How does an antibody grip a small protein whose exposed strands mix greasy, aromatic and charged side chains? Nonpolar groups gain from being covered, but each polar group pulled out of water needs a new partner. The target here is a cold-shock protein from Massilia, and the binder is an antibody Fv. All structures and outcomes are computed predictions, untested by experiment.

Target: MSAKKAILSRITPDGLGYLVDKRSHEIFHFTFDKIPNYRGESTEQLGLVKGDDVSYESDDDGQVTKVIIPIRSSKKMFAW

Starting antibody: VH: QVQLVQSGAEVKKPGSSVKVSCKASGYTFTNYYINWVRQAPGQGLEWMGRVYPKDGGTDYAEKFKKRVTITADKSTSTAYMELSSLRSEDTAVYYCARSTIAEFNFLYWGQGTLVTVSS VL: EIVLTQSPDFQSVTPKEKVTITCSANSAIYDVYWYQQKPDQSPKLWVHGSLLPGSGVPSRFSGSGSGTDFTLTINSLEAEDAATYYCHHGETVPPTFGGGTKVEIK

The two are predicted to dock like this:
């Protein structure tokens, strides 16, 4: 099982995330429960920013099963 | 390796119907939408609708809703678009295109099928 | 439904010059996709809005914009860039395309 690389492209007000695979350029969506140790944090609390590099895994049906987000220390928050 | 191969060009009379096929290969057919987009000569691109092969669910553009039927056959990995009550304005190249369930992002397209409607 | 208005409809541009194509939406959207189409070919996904060029797309192509106003820029036009370019929003049903911008070499 190998992690794939993507760009975080969009998050809806309802907490649905979108990512663009860096190799295929296809778009997939995920819910935040796919982030390891998710405890109900908001988009802002997770520090999610449009354009972030993320790693992700998918199952055999092509559904996103895991999303690893970057650790934040200095990035600005942007409106979605 | 992902391929979408469409059926050949058709010449039709006004009032008839056309059914264009789109055979998919190189991926799990049931995991992706097949969309239909047409382009009249010298004109832009126009989305017609889509089907999700896993459950056969469809979305249609309002303009075509009463005349278009989009289906998928899981056993042959083939999607179909049927347009009825053809008019000369329906002369166009018809494309199938794959998208994920997340967004309309058309990375893979069929080669196009020219449908000519003339008397 | 989101209406995308492209401008200009047509540009004839000297090689190595900058090309700017605009796409305006009638209501706010997250981003647009840009497709390149050459005669007798299927459209190709060319630029993922402001985020990524398409696979194999030269770095001279870039997208920018947010809200309702989006731009595709070719910073130094090459002969192979002559084509029609479409903006496209794909975030909601129905997805829609702009009317296209034909770019030619002067």
């Amino acid at each position: 099982m190998s992690a794939k690389k993507a760009i975080l492209s969009r998050i809806t007000p309802d907490g649905l995330g979108y990512l663009v695979d860096k190799r295929s350029h296809e778009i997939f969506h995920f819910t935040f429960d796919k982030i390891p140790n998710y405890r109900g944090e908001s988009t802002e609390q997770l520090g999610l920013v449009k354009g972030d590099d993320v790693s992700y895994e998918s199952d055999d049906d092509g559904q996103v099963t895991k999303v690893i987000i970057p650790i934040r220390s200095s990035k600005k928050m942007f409106a979605w | 390796q992902v391929q979408l191969v469409q059926s050949g060009a058709e010449v039709k009379k006004p009032g008839s119907s056309v059914k264009v096929s789109c055979k998919a290969s190189g991926y799990t057919f049931t995991n992706y939408y097949i969309n239909w987009v047409r382009q009249a000569p010298g004109q832009g691109l126009e989305w017609m609708g889509r089907v999700y092969p896993k459950d056969g669910g469809t979305d249609y553009a309002e303009k075509f809703k009463k005349r278009v039927t989009i289906t998928a056959d899981k056993s042959t990995s083939t999607a179909y678009m049927e347009l009825s009550s053809l008019r000369s304005e329906d002369t166009a190249v018809y494309y199938c295109a794959r998208s994920t369930i997340a967004e309309f992002n058309f990375l893979y397209w069929g080669q196009g099928t020219l449908v000519t409607v003339s008397s | 439904e989101i209406v995308l208005t492209q401008s200009p409809d047509f540009q004839s541009v000297t090689p190595k010059e900058k090309v700017t194509i605009t796409c305006s939406a009638n209501s706010a959207i997250y981003d647009v996709y840009w497709y390149q189409q050459k005669p007798d070919q299927s459209p190709k996904l060319w630029v993922h809005g402001s985020l990524l060029p398409g696979s194999g797309v030269p770095s001279r192509f870039s997208g920018s914009g947010s809200g309702t106003d989006f731009t595709l820029t070719i910073n130094s036009l090459e002969a192979e860039d002559a084509a029609t370019y479409y903006c496209h929003h794909g975030e909601t049903v129905p997805p829609t395309f702009g009317g296209g911008t034909k770019v030619e070499i002067k």

Numbering runs sequentially along each chain. Each design is built on the best so far, called the baseline. The first baseline is the starting antibody, which has no reliable pose on the target.

Is heavy-chain A102L predicted to bind worse than the baseline?

Result: Yes, worse. The change enlarges a nonpolar side chain in CDR-H3, the third heavy-chain binding loop. Neither version settles into a dependable pose, so no contacts explain the decline. Alanine stays.

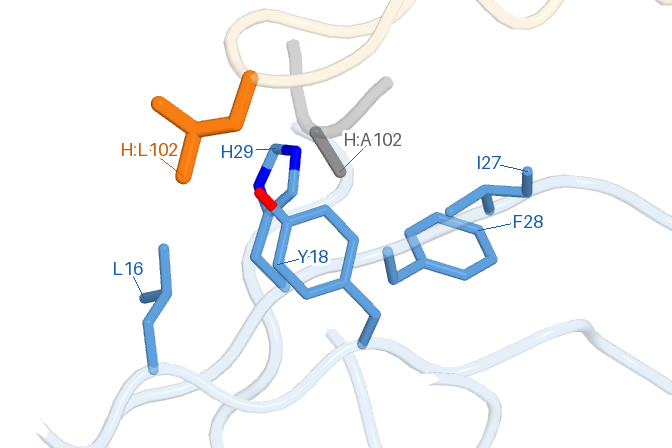
Heavy-chain A102L near target L16, Y18, I27, F28 and H29, with the old side chain gray, the new one orange and target residues blue. These views use one predicted model apiece and draw its polar contacts as dashes; a bond that most other predictions lack is treated as absent in the text.

Do heavy-chain T100L and E103A, with light-chain Y30A, improve predicted binding?

Result: No, it declines. CDR-H3 trades a hydroxyl and a negative charge for hydrocarbon, while CDR-L1 loses an aromatic ring. The pose remains uncertain, and the loss cannot be assigned to any one change. None is kept.

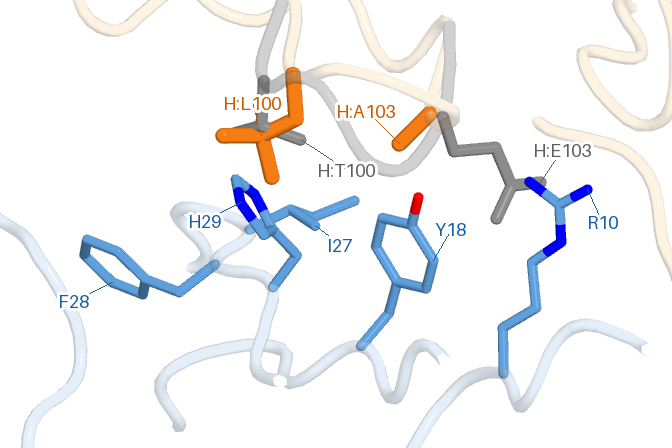
Heavy-chain T100L and E103A, superimposed near target R10, Y18, I27, F28 and H29.

Do heavy-chain Y32K and Y108D make a stronger predicted binder or a weaker one?

Result: Neither; it is about equivalent. Tyrosines in CDR-H1 and CDR-H3 give way to opposite charges. With no trustworthy pose before or after, this says little about what either ring can do. The baseline stands.

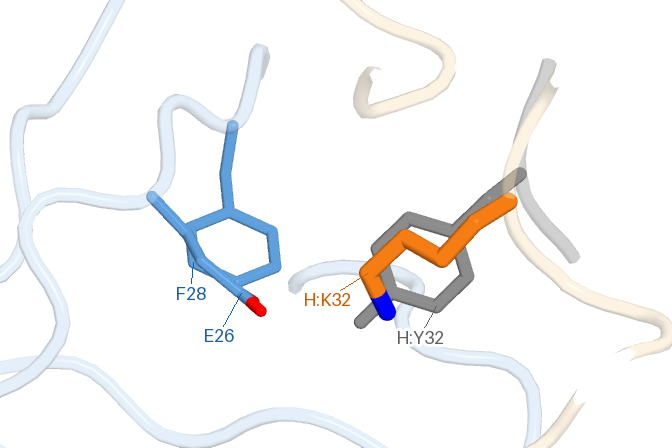
Heavy-chain Y32K near target E26 and F28.

Is heavy-chain E103M expected to bind less well than the baseline?

Result: Yes, less well. Methionine keeps a long, flexible side chain in CDR-H3 but drops the charge. Both designs lacking this glutamate have fared worse, suggesting that the acid is useful, though there is no settled pose to show why. Glutamate stays.

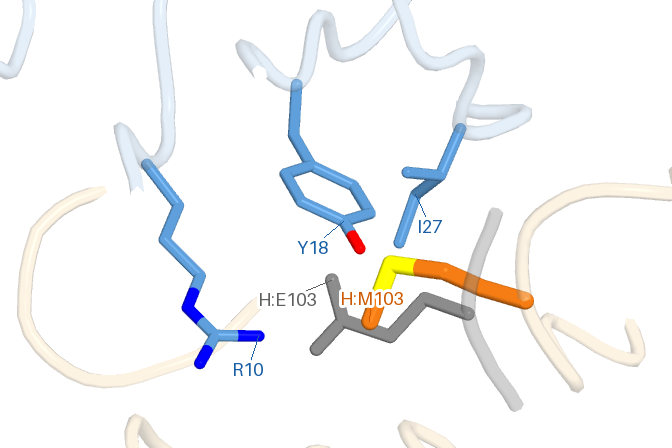
Heavy-chain E103M near target R10, Y18 and I27.

Is heavy-chain T100D worse than the baseline in predicted binding?

Result: No, it is better. Where threonine gave no dependable pose, this CDR-H3 aspartate hydrogen-bonds to target Y18 and H29 and rests against both. A carboxylate can accept hydrogen bonds from a tyrosine hydroxyl and a histidine ring, which plausibly anchors the loop on these strands. This becomes the baseline.

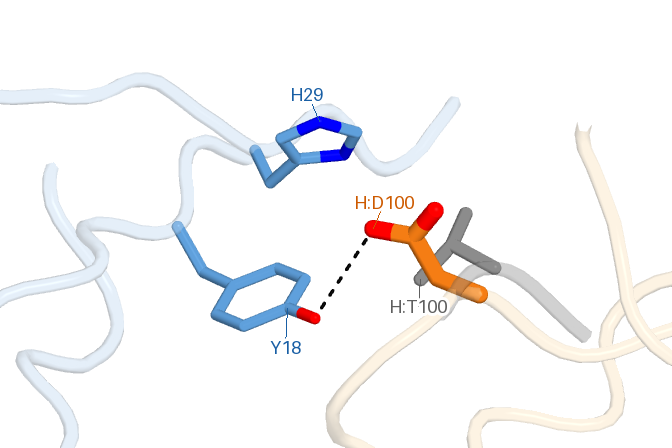
Heavy-chain T100D, superimposed beside target Y18 and H29.

Does predicted binding improve with heavy-chain N105L and light-chain Y30N?

Result: Yes, greatly. In CDR-H3, leucine lies against target I27 as asparagine did, but offers a better chemical match to that hydrocarbon. In CDR-L1, asparagine keeps the tyrosine's hydrogen bond to the backbone of target S9 and its contact with R10. It gives up packing against target K50 and W80, and its own backbone now hydrogen-bonds to K50.

Nearby, the heavy-chain A102 backbone gains a hydrogen bond to target R10, heavy-chain E103 meets target I27, and light-chain D31 meets target K50, while light-chain H48 leaves target I27. The credit cannot be divided between the changes, and both enter the baseline.

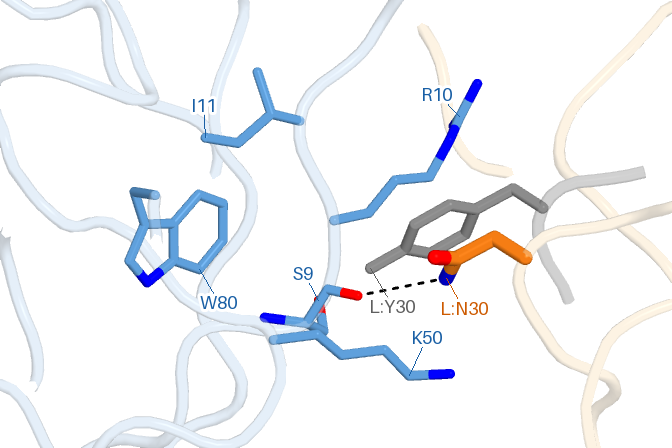
Light-chain Y30N among target S9, R10, I11, K50 and W80.

Is the design with heavy-chain L107S and light-chain E91W predicted to be stronger or weaker?

Result: Much weaker, with no reliable pose. In the baseline, the CDR-H3 leucine leans on target E26, and the CDR-L3 glutamate lies against target R10, hydrogen-bonding to it through its own backbone. Serine offers less surface, and tryptophan puts neutral bulk where an acid faced an arginine. Either could be responsible, and both are dropped.

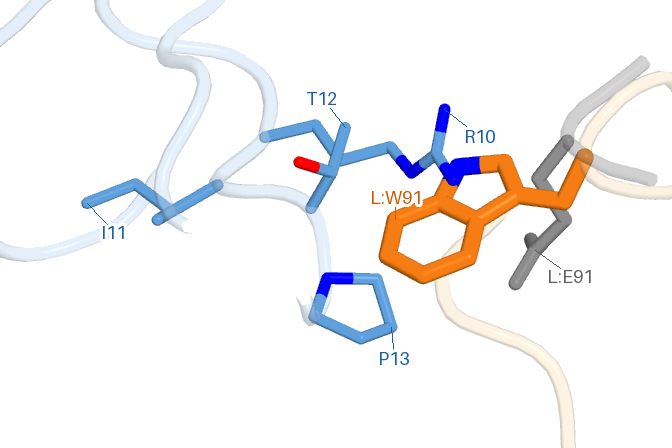
Light-chain E91W, superimposed near target R10, I11, T12 and P13.

Does heavy-chain I101R bind less well in the prediction?

Result: Yes, far less well. This CDR-H3 isoleucine nestles against target L16 and H29, and with arginine the pose becomes uncertain. A long, charged side chain probably suits that partly greasy spot poorly while the loop sits this way. The baseline keeps isoleucine.

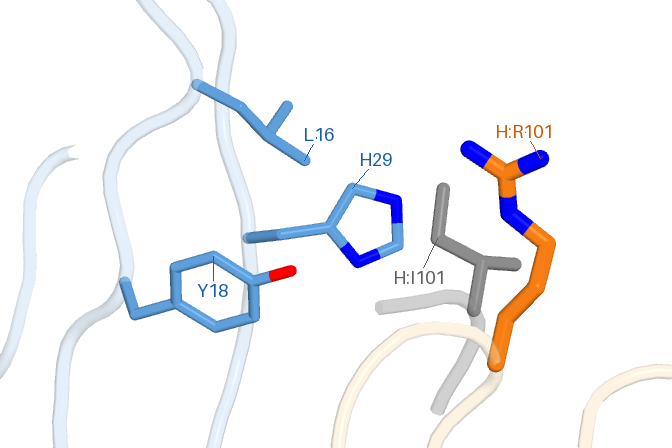
Heavy-chain I101R near target L16, Y18 and H29.

Is predicted binding worse with heavy-chain L105I and light-chain G54K?

Result: Yes, far worse, and the pose is no longer dependable. The leucine had covered target I27, and the CDR-L2 glycine's backbone had hydrogen-bonded to target H25. Isoleucine branches closer to the backbone, while lysine adds charge and restricts a flexible position. Either might disturb the fit, and neither is kept.

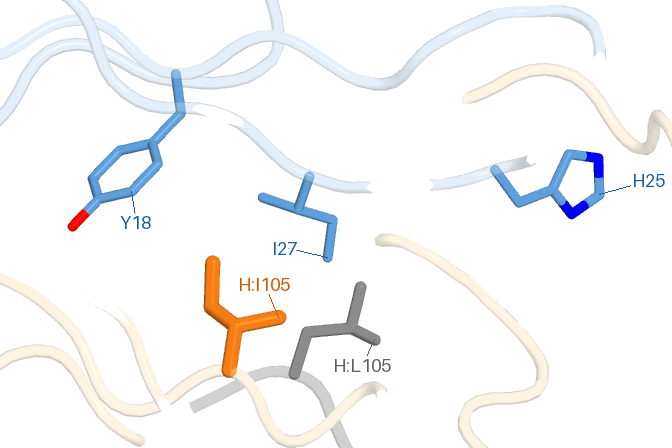
Heavy-chain L105I near target Y18, H25 and I27.

Do heavy-chain A102I and light-chain P53N raise predicted binding?

Result: No, it falls steeply. Alanine sits against target Y18, its backbone hydrogen-bonding to target R10 and Y18. Isoleucine touches target L16, Y18 and H29 but loses those bonds. In CDR-L2, the proline's backbone bond to target H25 dwindles to a glancing contact.

Heavy-chain D100 also loses its packing on target Y18 and its bond to H29, and heavy-chain T28 its bond to target D61. The added nonpolar contact apparently cannot repay these losses, whichever change causes them. The baseline stands.

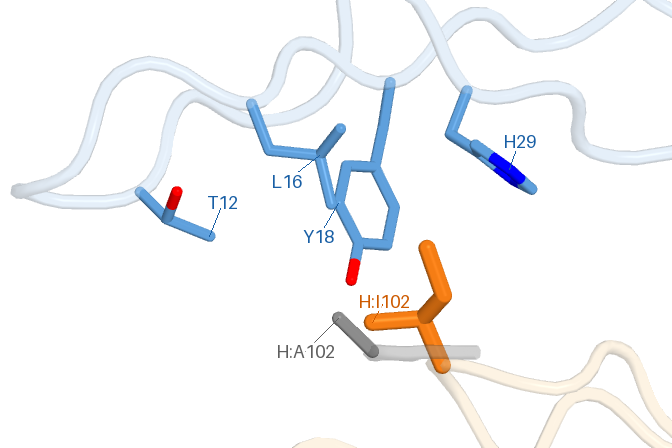
Heavy-chain A102I near target T12, L16, Y18 and H29.

Which describes heavy-chain L107F with light-chain L51N, a stronger predicted binder or a weaker one?

Result: A far weaker one, without a settled pose. Phenylalanine may crowd the place where leucine meets target E26. In CDR-L2, the other leucine rests on target I7, S9 and K50, where a polar amide would probably make a poorer cover. The effects cannot be separated, and both leucines stay.

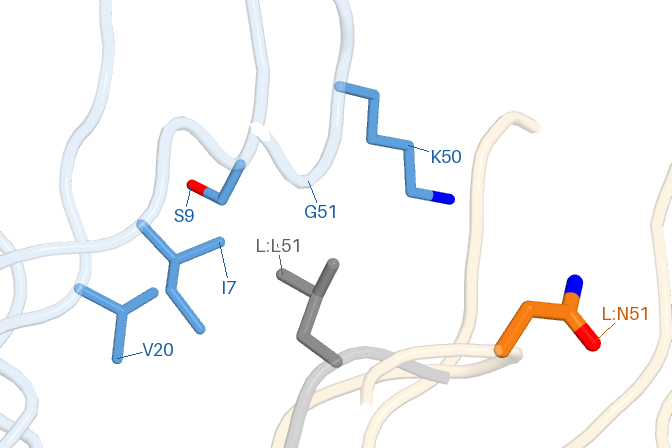
Light-chain L51N, superimposed near target I7, S9, V20, K50 and G51.

With heavy-chain N31Y, A102F and Y108R, is the antibody expected to bind less well?

Result: Yes, much less well, and no reliable pose remains. The CDR-H1 asparagine only brushes target D61 and Q63, but the alanine lies close against target Y18, and the tyrosine packs against and hydrogen-bonds to target E26. Every design enlarging heavy-chain A102 has fared worse, so crowding is a reasonable suspect, though not isolated here. All three changes are discarded.

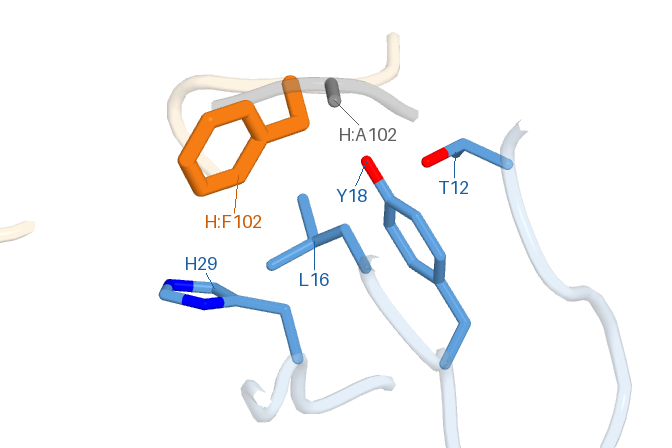
Heavy-chain A102F near target T12, L16, Y18 and H29.

Are heavy-chain L105P and light-chain E91S together worse for predicted binding?

Result: Yes, far worse, with the pose again uncertain. Proline shortens the side chain covering target I27 and constrains the CDR-H3 backbone, while serine removes the acid beside target R10. Both are plausible costs, and the baseline stands.

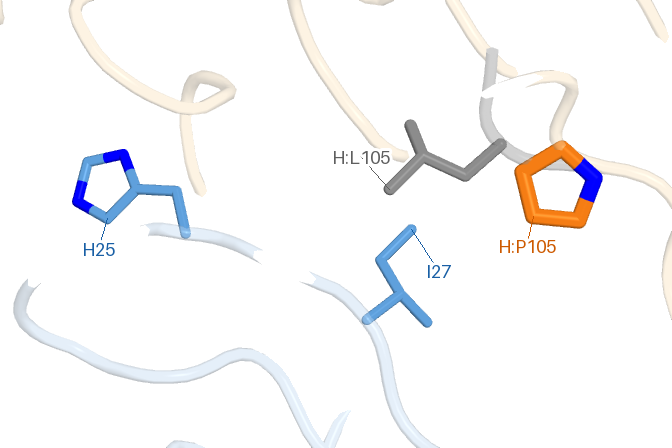
Heavy-chain L105P near target H25 and I27.

Does heavy-chain P53S improve binding in the prediction?

Result: No, it declines sharply. Neither residue at this CDR-H2 position makes steady contact with the target. Yet heavy-chain T28 loses its hydrogen bond to target D61, heavy-chain D100 its packing on target Y18, and heavy-chain I101 its packing on target L16. Proline's rigidity may support the neighboring loops, and it stays.

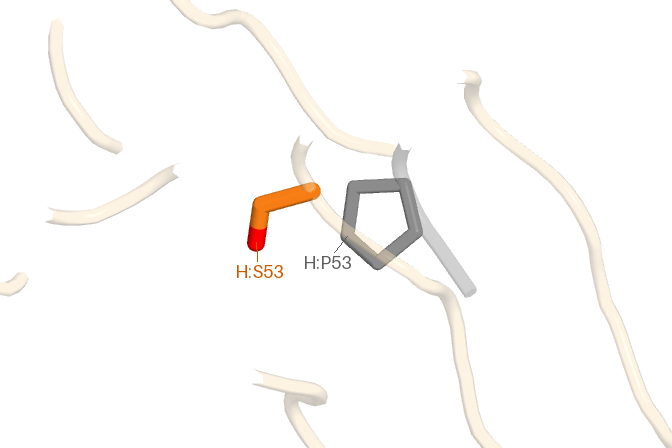
Heavy-chain P53S, with no target residue close enough to draw.

And light-chain P53L: is it predicted to be stronger or weaker?

Result: Weaker. The CDR-L2 proline's backbone hydrogen-bonds to target H25, which leucine merely grazes. Heavy-chain Y32 gains a bond to target E26 and heavy-chain L107 reaches target H25, but the same heavy-chain T28, D100 and I101 contacts disappear as in the previous design. This proline may also help position the antibody, and it is retained.

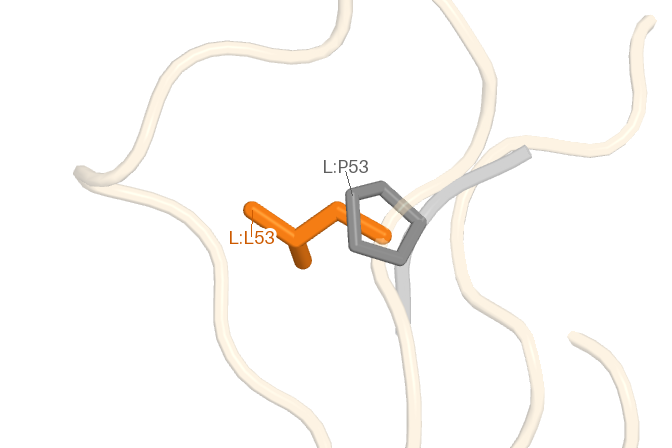
Light-chain P53L, with no target residue close enough to draw.

Do heavy-chain D100S and I101R, with light-chain V93T, bind less well in the prediction?

Result: No, they bind better. Aspartate had engaged target Y18 and H29, whereas serine lies against target E26 and hydrogen-bonds to the backbone of target I27. Arginine meets target Q63 instead of the isoleucine's partners, L16 and H29. Neither residue at the CDR-L3 position touches the target steadily.

Heavy-chain N31 gains a bond to the backbone of target D60 and contact with D61, and heavy-chain Y32 meets target E26. The heavy-chain T28 bond to target D61 goes, as do the heavy-chain A102 backbone bonds. Heavy-chain I101R alone was very costly, so its companions probably allow a loop placement that offers arginine more polar surroundings. All three changes are kept.

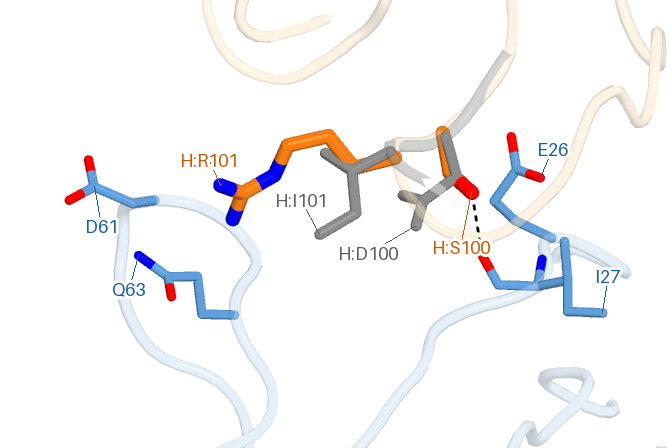
Heavy-chain D100S and I101R, superimposed near target E26, I27, D61 and Q63.

This design is the best overall, with a confidently modelled interface and far better predicted binding than the start. It carries heavy-chain T100S, I101R and N105L, and light-chain Y30N and V93T.

Final antibody: VH: QVQLVQSGAEVKKPGSSVKVSCKASGYTFTNYYINWVRQAPGQGLEWMGRVYPKDGGTDYAEKFKKRVTITADKSTSTAYMELSSLRSEDTAVYYCARSSRAEFLFLYWGQGTLVTVSS VL: EIVLTQSPDFQSVTPKEKVTITCSANSAINDVYWYQQKPDQSPKLWVHGSLLPGSGVPSRFSGSGSGTDFTLTINSLEAEDAATYYCHHGETTPPTFGGGTKVEIK

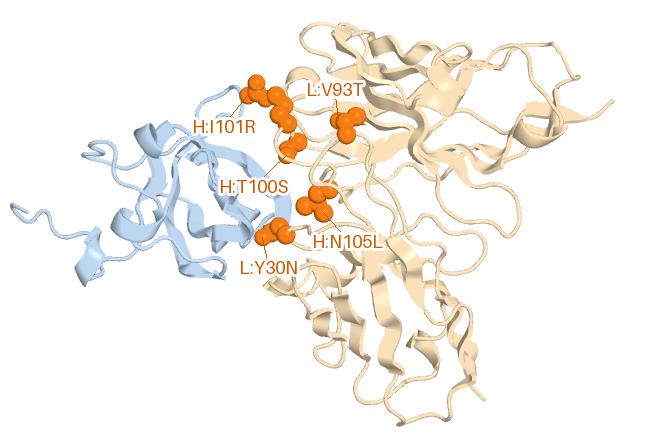
The final complex, with the target pale blue, the antibody pale orange and side chains that differ from the start as orange spheres.

What, then, does this target want? The predictions favor a CDR-H3 that fits closely over its strands: small heavy-chain A102 against target Y18, I27, F28 and H29, and nonpolar heavy-chain L105 and L107 along target H25 to I27. Heavy-chain position 100 does well with a short polar side chain, serine when arginine follows. Light-chain L51 and L52 extend the nonpolar cover toward target I7, S9 and H25.

Around this patch, the predictions favor complementary charges. Heavy-chain E103 forms a salt bridge with target R10, heavy-chain R98 with target E26, heavy-chain K54 with target D61, and light-chain D31 with target K50. Light-chain E91 also flanks target R10, while light-chain N30 and heavy-chain N31 hydrogen-bond to the target's backbone.

The predictions argue against enlarging heavy-chain A102, replacing the proline at position 53 of either chain, or introducing heavy-chain R101 on its own. They also disfavor removing the acids beside target R10 or altering the contacting leucines, although most of that evidence comes from combined changes.